Sequence changes in a three-helix minibinder modelled against a tartrate-resistant acid phosphatase

The surface considered here poses a mixed chemical problem. Loops rich in aromatic residues and proline offer greasy, uneven ground, while arginines and lysines crowd one side and a few acidic residues sit on another. Exposed backbone between them also needs polar partners. A binder must therefore bury apolar side chains without leaving charges unanswered. The target is tartrate-resistant acid phosphatase type 5 from Parasitiformes, and the sequence shown may be one domain of it. The binder is a 92-residue minibinder with three helices.

Structures and binding outcomes alike were computed from predicted interfaces, and nothing has been measured.

Target sequence: MAAAVVPLLPTWLGAGVQALQTSSIRVSGPADNQSVRFLVFGDWGGLPFYPYTTRIQRNLAKTMAAVATIKNIDFVLSLGDNFYFKGVRNADDRRFKRTFEDVYHAASLQVPWLILAGNHDHDGNVSAQIAYTKKSKRWYFPNYYYKKNYKIPGSDGTLDILMLDTVLLCGNTDPEDEESQPIPQKRNEALYNRQFRWINKQLAESTQVSVTARYILVAGHYPIYSACSHGTTKCLERDLVPLLQKYRVNAYLAGHDHDLQHIRPDTENWTVEYFISGCTNFINPSLIHRRSLPRNSLKFAWASVFSYGGFAYMEAATDSMAITFYDSTGKILHENVMKPR
Starting binder sequence: EDDRDFFLFLFYRYIDQYFGDDDYDDDDDDGLSEEERKEEKKEYKKYKRLFMKFMLKNAKKFRPLKSFDEFFRYFFRVLFQLFFFLEDGFRR

In the starting model, helix 1 of the binder ran beside target residues R55, I56, F282 and V305. Helix 2 faced target Y50, Y52, R94 and R98, and helix 3 lay along target F85, K86, E179 and the loop from F282 to I288. Each variant below was compared with the current lead, which at the outset was the starting design.

Introduce D16P into helix 1 and what you got was a predicted decline in binding. Binder D16 had formed a salt bridge with target R55, whereas P16 made only slight contact with it. Binder D21 picked up a salt bridge to the same arginine, but the hydrogen bond from binder R13 to the backbone of target V305 disappeared. Proline carries no charge to pair with R55, which may account for part of the loss. The starting design remained the current lead.

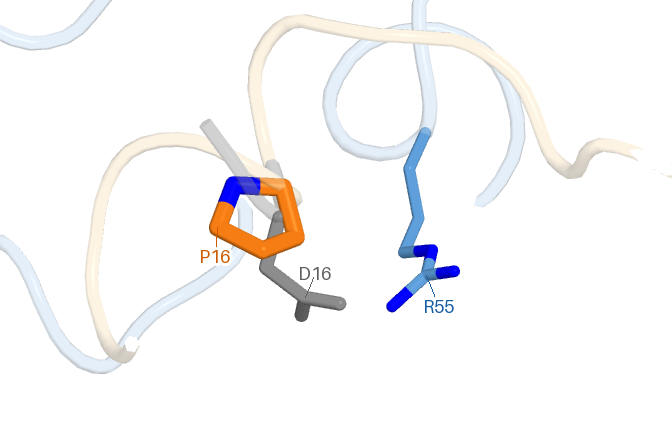
Close-up of D16P beside target R55, with the old side chain in gray, the new one in orange and the target residue in blue. Dashes in these pictures mark polar contacts in a single prediction; some don't hold up in repeat predictions, and the text doesn't count them.

The next variant joined E40S in helix 2 to R92W near the C-terminus, and together they pushed predicted binding downward. Binder E40 had lain against target Y50 and Y52, hydrogen-bonded to Y52 and formed salt bridges with R94 and R98; S40 kept only the contact with Y50. Binder R92 had made only marginal contacts, and W92 made no lasting one. Serine is short and uncharged, so it probably could not replace the glutamate's pairing with the arginines, although the two mutations were not separated. The lead was unchanged.

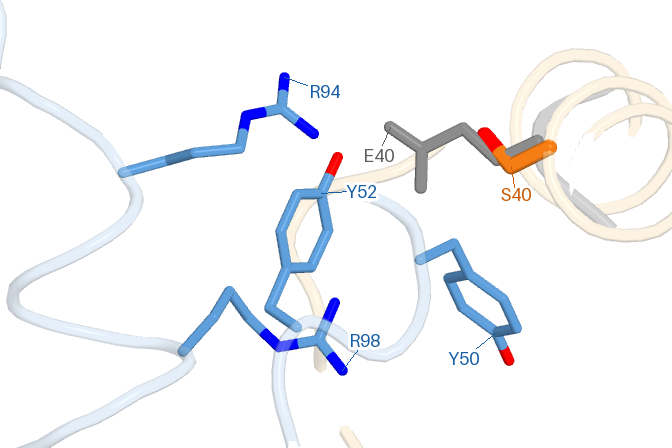
Close-up of E40S with target residues Y50, Y52, R94 and R98.

The affinity of the F76H variant, altered in helix 3, was predicted to rise above that of the current lead. Binder F76 had packed against target F282, I283 and N284. H76 gave up that packing but hydrogen-bonded to the backbone of I283, while binder R13, Y14 and Q17 gained packing on V305 or I283. Histidine keeps an aromatic ring and adds polarity, which plausibly suits exposed backbone here better than a purely apolar ring. F76H was carried forward as the current lead.

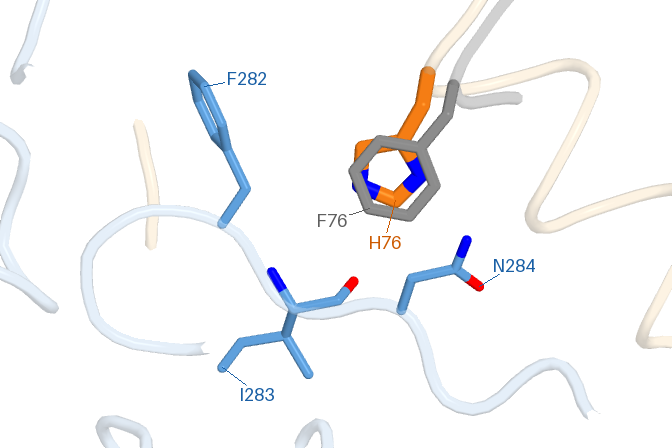
Close-up of F76H with target residues F282, I283 and N284.

Introduce F84S into helix 3 and what you got was a predicted decline in binding. Binder F84 had packed against target F85, K86, D123, P182 and I183, and S84 held none of these contacts steadily. A salt bridge gained between binder D30 and target R98 did not offset the change. The likely reason is size: serine is too small and too polar to fill the space of a phenylalanine. The F76H design stayed in front.

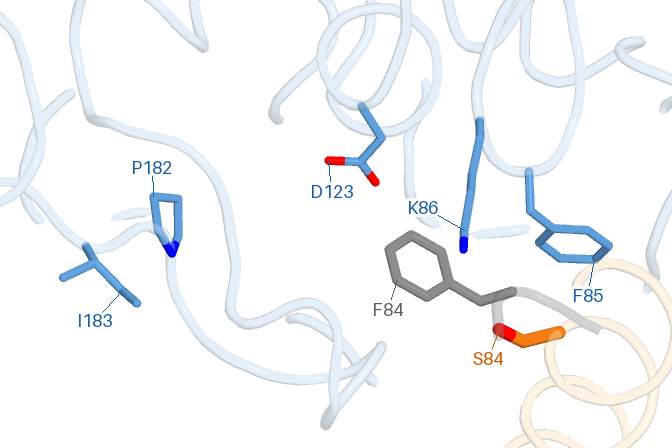
Close-up of F84S with target residues F85, K86, D123, P182 and I183.

R73A, also in helix 3, pushed predicted binding downward. Binder R73 had only grazed target D177 and I288, and A73 actually packed on I288. Binder R13 gained contacts with F306 as well, so the contact list alone does not explain the result. One possibility is that removing a positive charge near the acidic D177 was costly. The mutation was not retained.

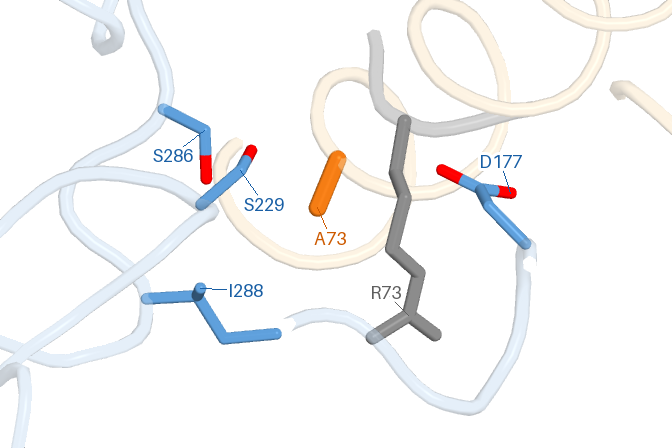
Close-up of R73A with target residues D177, S229, S286 and I288.

The predicted affinity of the R77K variant probably sank below that of the current lead. Binder R77, one helical turn beyond R73, had packed on target E179 and formed a salt bridge with it. K77 only brushed D177 and E179. The positive charge was preserved, so charge alone seems insufficient; arginine's larger charged group may simply cover E179 better. R77 was kept.

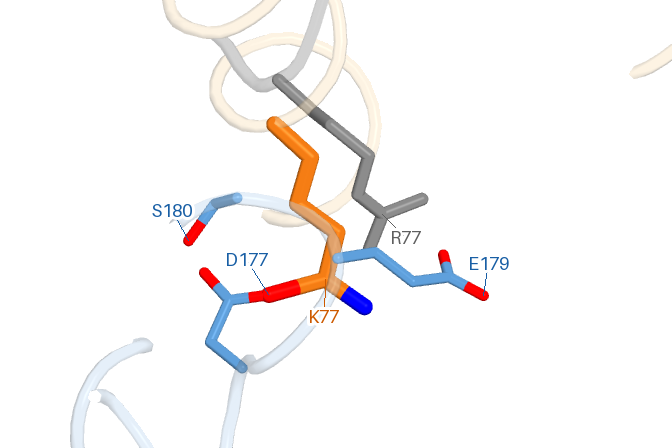
Close-up of R77K with target residues D177, E179 and S180.

Introduce F84N/E87D, both in helix 3, and what you got was a predicted decline in binding. Binder F84 again lost most of its packing, with N84 retaining only target F85. Binder E87 had packed on target P48, F85 and K86 and hydrogen-bonded to the backbone of F85 and K86; D87 kept the packing on P48 and F85 alone. Both replacements were smaller, which fits the reduced contact, but their separate costs cannot be assigned. The lead did not change.

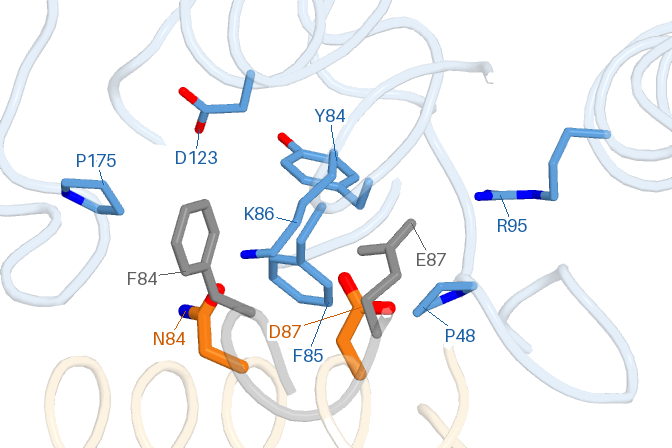
Close-up of F84N and E87D with target residues P48, Y84, F85, K86, R95, D123 and P175.

The double mutation R73A/L86A pushed predicted binding downward. As before, A73 replaced the arginine's marginal contacts with packing on target I288. Binder L86 had no steady target contact, and neither did A86. New contacts from binder D69 and H76 to target S286, L287 and N284 did not rescue the variant. The result agrees with R73A alone, and any effect of L86A remains unresolved. Neither mutation was adopted.

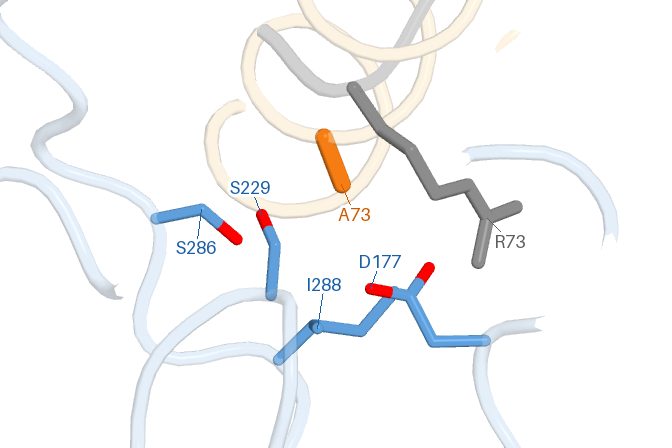
Close-up of R73A, from the R73A/L86A variant, with target residues D177, S229, S286 and I288.

For Q17N/D21A, at the end of helix 1 and in the loop after it, the predicted affinity probably rose above that of the current lead. N17 kept the backbone pairing with target R55 and I56, the packing on I56 and the hydrogen bond to the backbone of V305, but lost Q17's packing on V305 and its bond to the backbone of S307. Binder D21 had barely met target R55 and R58, while A21 packed on P51. A small apolar side chain plausibly suits that proline, though the gain cannot be divided between the two mutations. Both joined F76H in the new current lead.

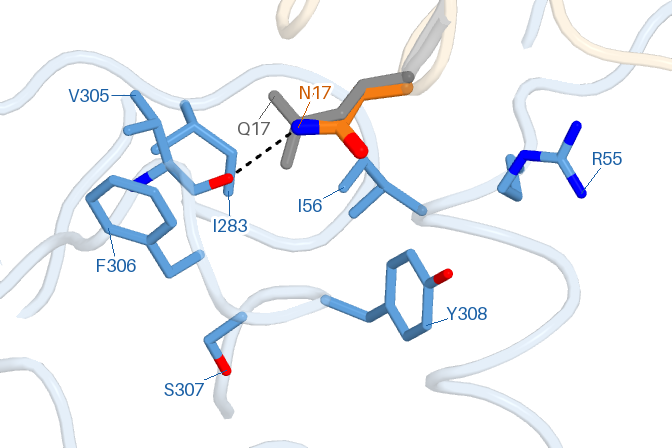
Close-up of Q17N with target residues R55, I56, I283, V305, F306, S307 and Y308.

Introduce Y18M/E87D and what you got was a large predicted decline in binding. In helix 1, binder Y18 had packed on target I56 and F282 and hydrogen-bonded to the backbone of I283; M18 kept only F282. In helix 3, D87 retained E87's contacts with P48, F85 and K86 and added a bond from its own backbone to K86. The visible losses therefore lay at position 18, where methionine has no hydroxyl group, but the pair was not tested apart. The current lead held.

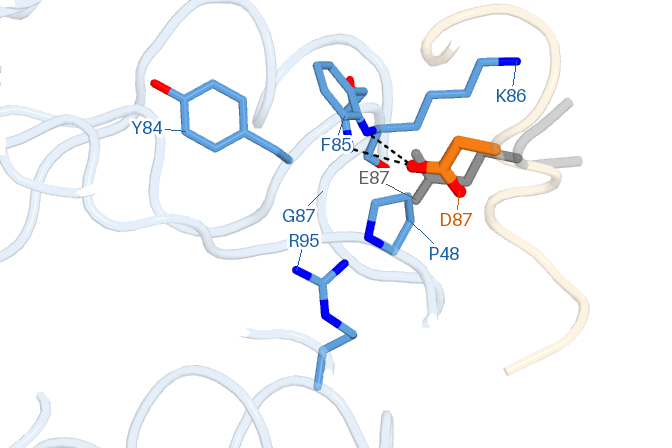
Close-up of E87D with target residues P48, Y84, F85, K86, G87 and R95.

F9K, near the start of helix 1, pushed predicted binding nowhere. Binder F9 had packed on target F306, and K9 made no steady contact. Losing an aromatic contact without a predicted penalty suggests that this one contributed little. With no gain to justify a change, F9 stayed.

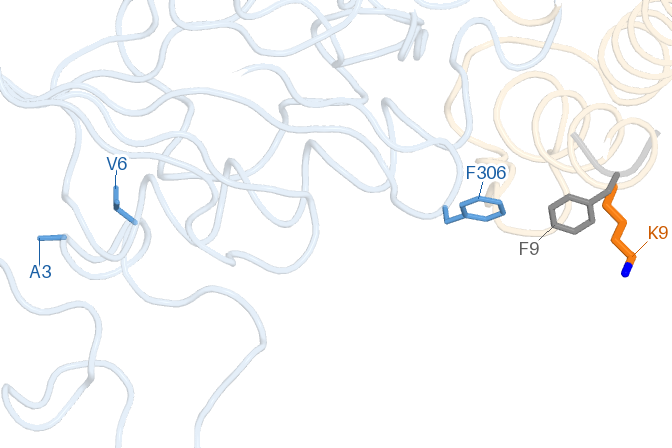
Close-up of F9K with target residues A3, V6 and F306.

The predicted affinity of the N17G variant probably sank below that of the current lead. G17 preserved the backbone pairing with target R55 and I56 but lost N17's packing on I56 and its hydrogen bond to the backbone of V305. Binder R13 gained contacts with target Y308, without apparent compensation. Glycine has no side chain with which to make the lost contacts, the simplest explanation for the decline. N17 was retained.

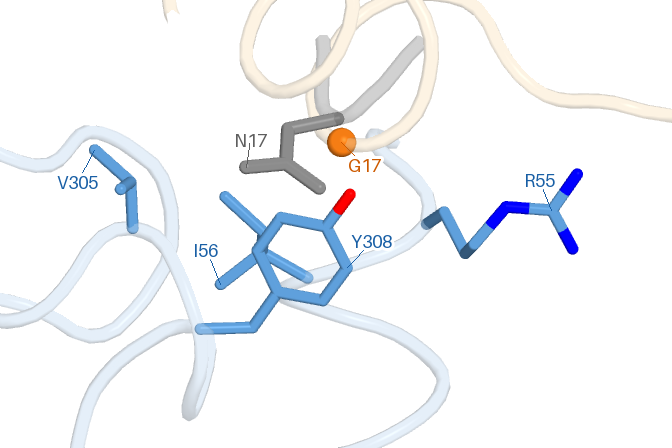
Close-up of N17G with target residues R55, I56, V305 and Y308.

Introduce F72Y/F80M into helix 3 and what you got was a predicted decline in binding. Y72 exchanged contacts with target P285 and S286 for one with N284. M80 kept F85 and F282 but traded H120 and H258 for E178, and binder H76 lost its hydrogen bond to the backbone of I283. Methionine lacks the aromatic ring that had faced this largely aromatic group, a possible factor, though the two mutations cannot be told apart. The lead was not replaced.

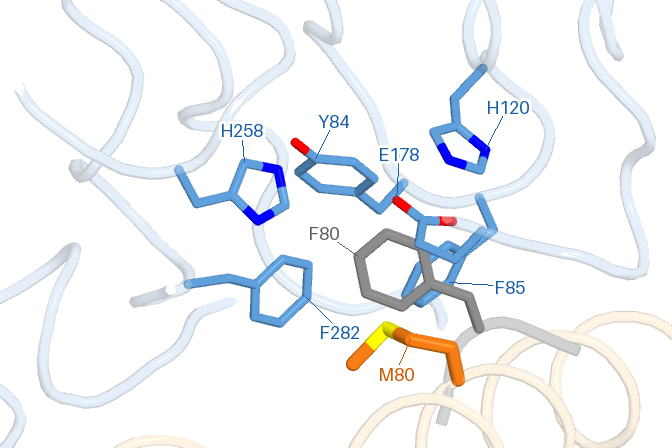
Close-up of F80M with target residues Y84, F85, H120, E178, H258 and F282.

D26E/R92K, in two binder loops, pushed predicted binding nowhere. E26 preserved D26's hydrogen bond to target Y50. Binder R92 had bonded to the backbone of G87, paired with D93 and packed on R89 and R95, yet K92 held no steady contact. Arginine's proximity to two like-charged target residues may have offset its favorable contacts. The current lead was left as it stood.

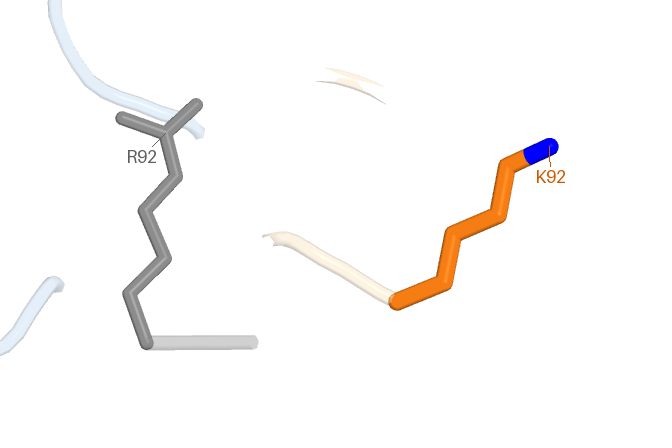
Close-up of R92K, with the old binder laid onto the new pose and no target residue close enough to be drawn.

The predicted affinity of the L32M/F84I variant probably sank far below that of the current lead. M32 made the same faint contacts with target R94 and R98 as L32 had. I84, however, lost the packing on K86, D123, P182 and I183 and touched only F85. Isoleucine is apolar but smaller than phenylalanine and not aromatic, so greasiness alone may not satisfy this site; the pairing still leaves some doubt. Neither mutation was carried forward.

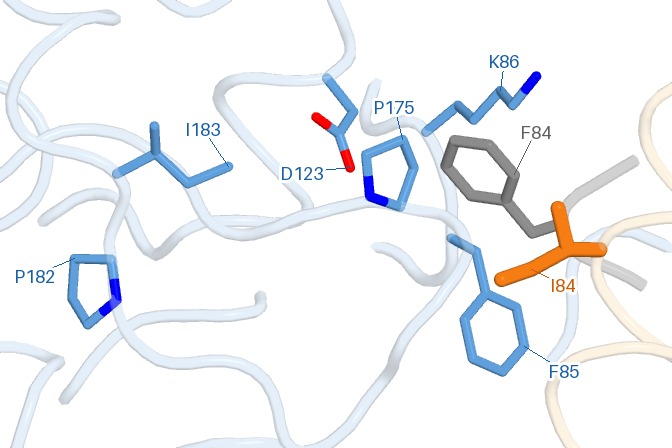
Close-up of F84I with target residues F85, K86, D123, P175, P182 and I183.

Introduce D69K/F85N into helix 3 and what you got was a large predicted decline in binding. Binder D69 had hydrogen-bonded to target S286 and to the backbone of L287 while packing on S286 and I288; K69 held none of these. Binder F85 had packed on P182 and I183, whereas N85 barely reached E176. The second change put a polar side chain where an apolar one had met apolar residues, a plausible part of the cost, but the shares are unknown. The lead survived.

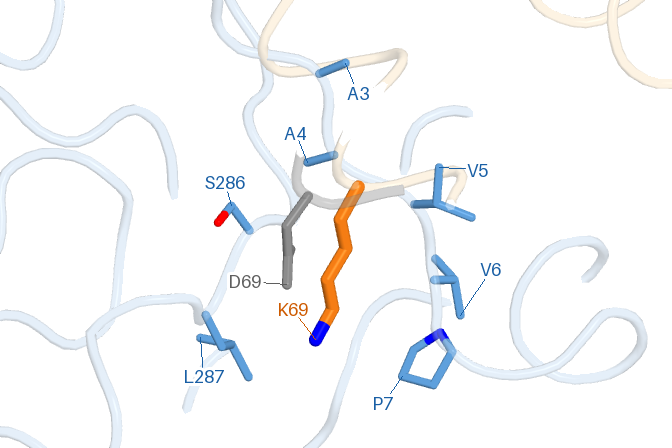
Close-up of D69K with target residues A3, A4, V5, V6, P7, S286 and L287.

F19A, at the end of helix 1, pushed predicted binding sharply downward. Binder F19 had packed on target F49, and A19 barely touched L47. Binder R73 gained a salt bridge with E179, but packing by R13, Y14 and F72 elsewhere was lost. Alanine is probably too small to replace the aromatic contact with F49. F19 was kept.

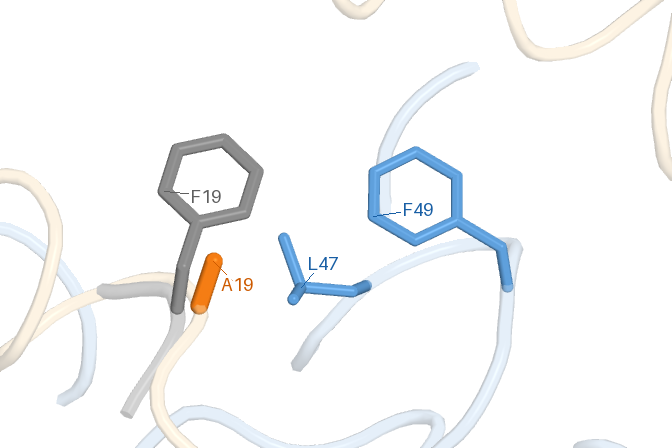
Close-up of F19A with target residues L47 and F49.

The overall best design was therefore the starting sequence carrying F76H, Q17N and D21A. It was predicted to bind far better than the start, with a confidently modelled interface.

Final binder sequence: EDDRDFFLFLFYRYIDNYFGADDYDDDDDDGLSEEERKEEKKEYKKYKRLFMKFMLKNAKKFRPLKSFDEFFRYFHRVLFQLFFFLEDGFRR

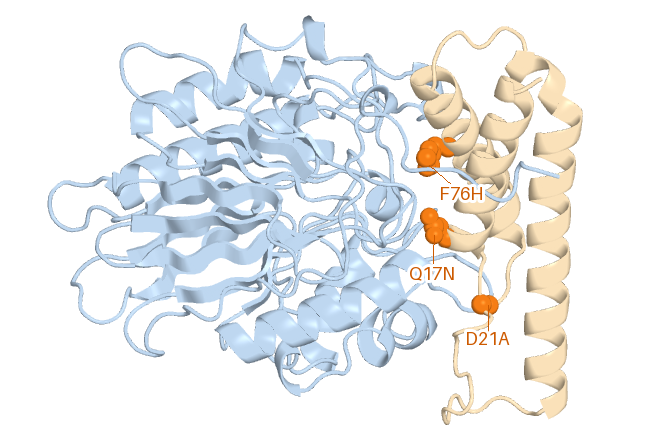
The whole final complex, with the target in pale blue, the binder in pale orange and the side chains that differ from the start shown as orange spheres.

Taken together, the predictions favor a binder that places large aromatic side chains at positions 19 and 84, facing target F49 and the K86/P182/I183 region respectively. F19A was costly alone, as was F84S, and asparagine and isoleucine at 84 also accompanied declines, though in double variants. Aromatic residues at 18, 72, 80 and 85 appear worth keeping on weaker evidence, since each was tested only alongside another mutation.

Polar positions need matching rather than mere charge. The predictions favor arginine at 77 for target E179, and arginine at 73 near D177, even though the contacts explain the latter poorly. They favor aspartate at 16 for R55 and asparagine over glycine at 17. Glutamate at 40 and aspartate at 69 also look useful, with the doubt that attends paired mutations. Histidine at 76 was favored over phenylalanine, and alanine at 21 belonged to a favorable pair. Positions 9 and 92 seem more permissive: F9K alone and R92K beside D26E left predicted binding level. What to avoid is shrinking the central aromatics, placing proline at 16, or assuming that a retained charge or an extra contact elsewhere will repay a lost fit.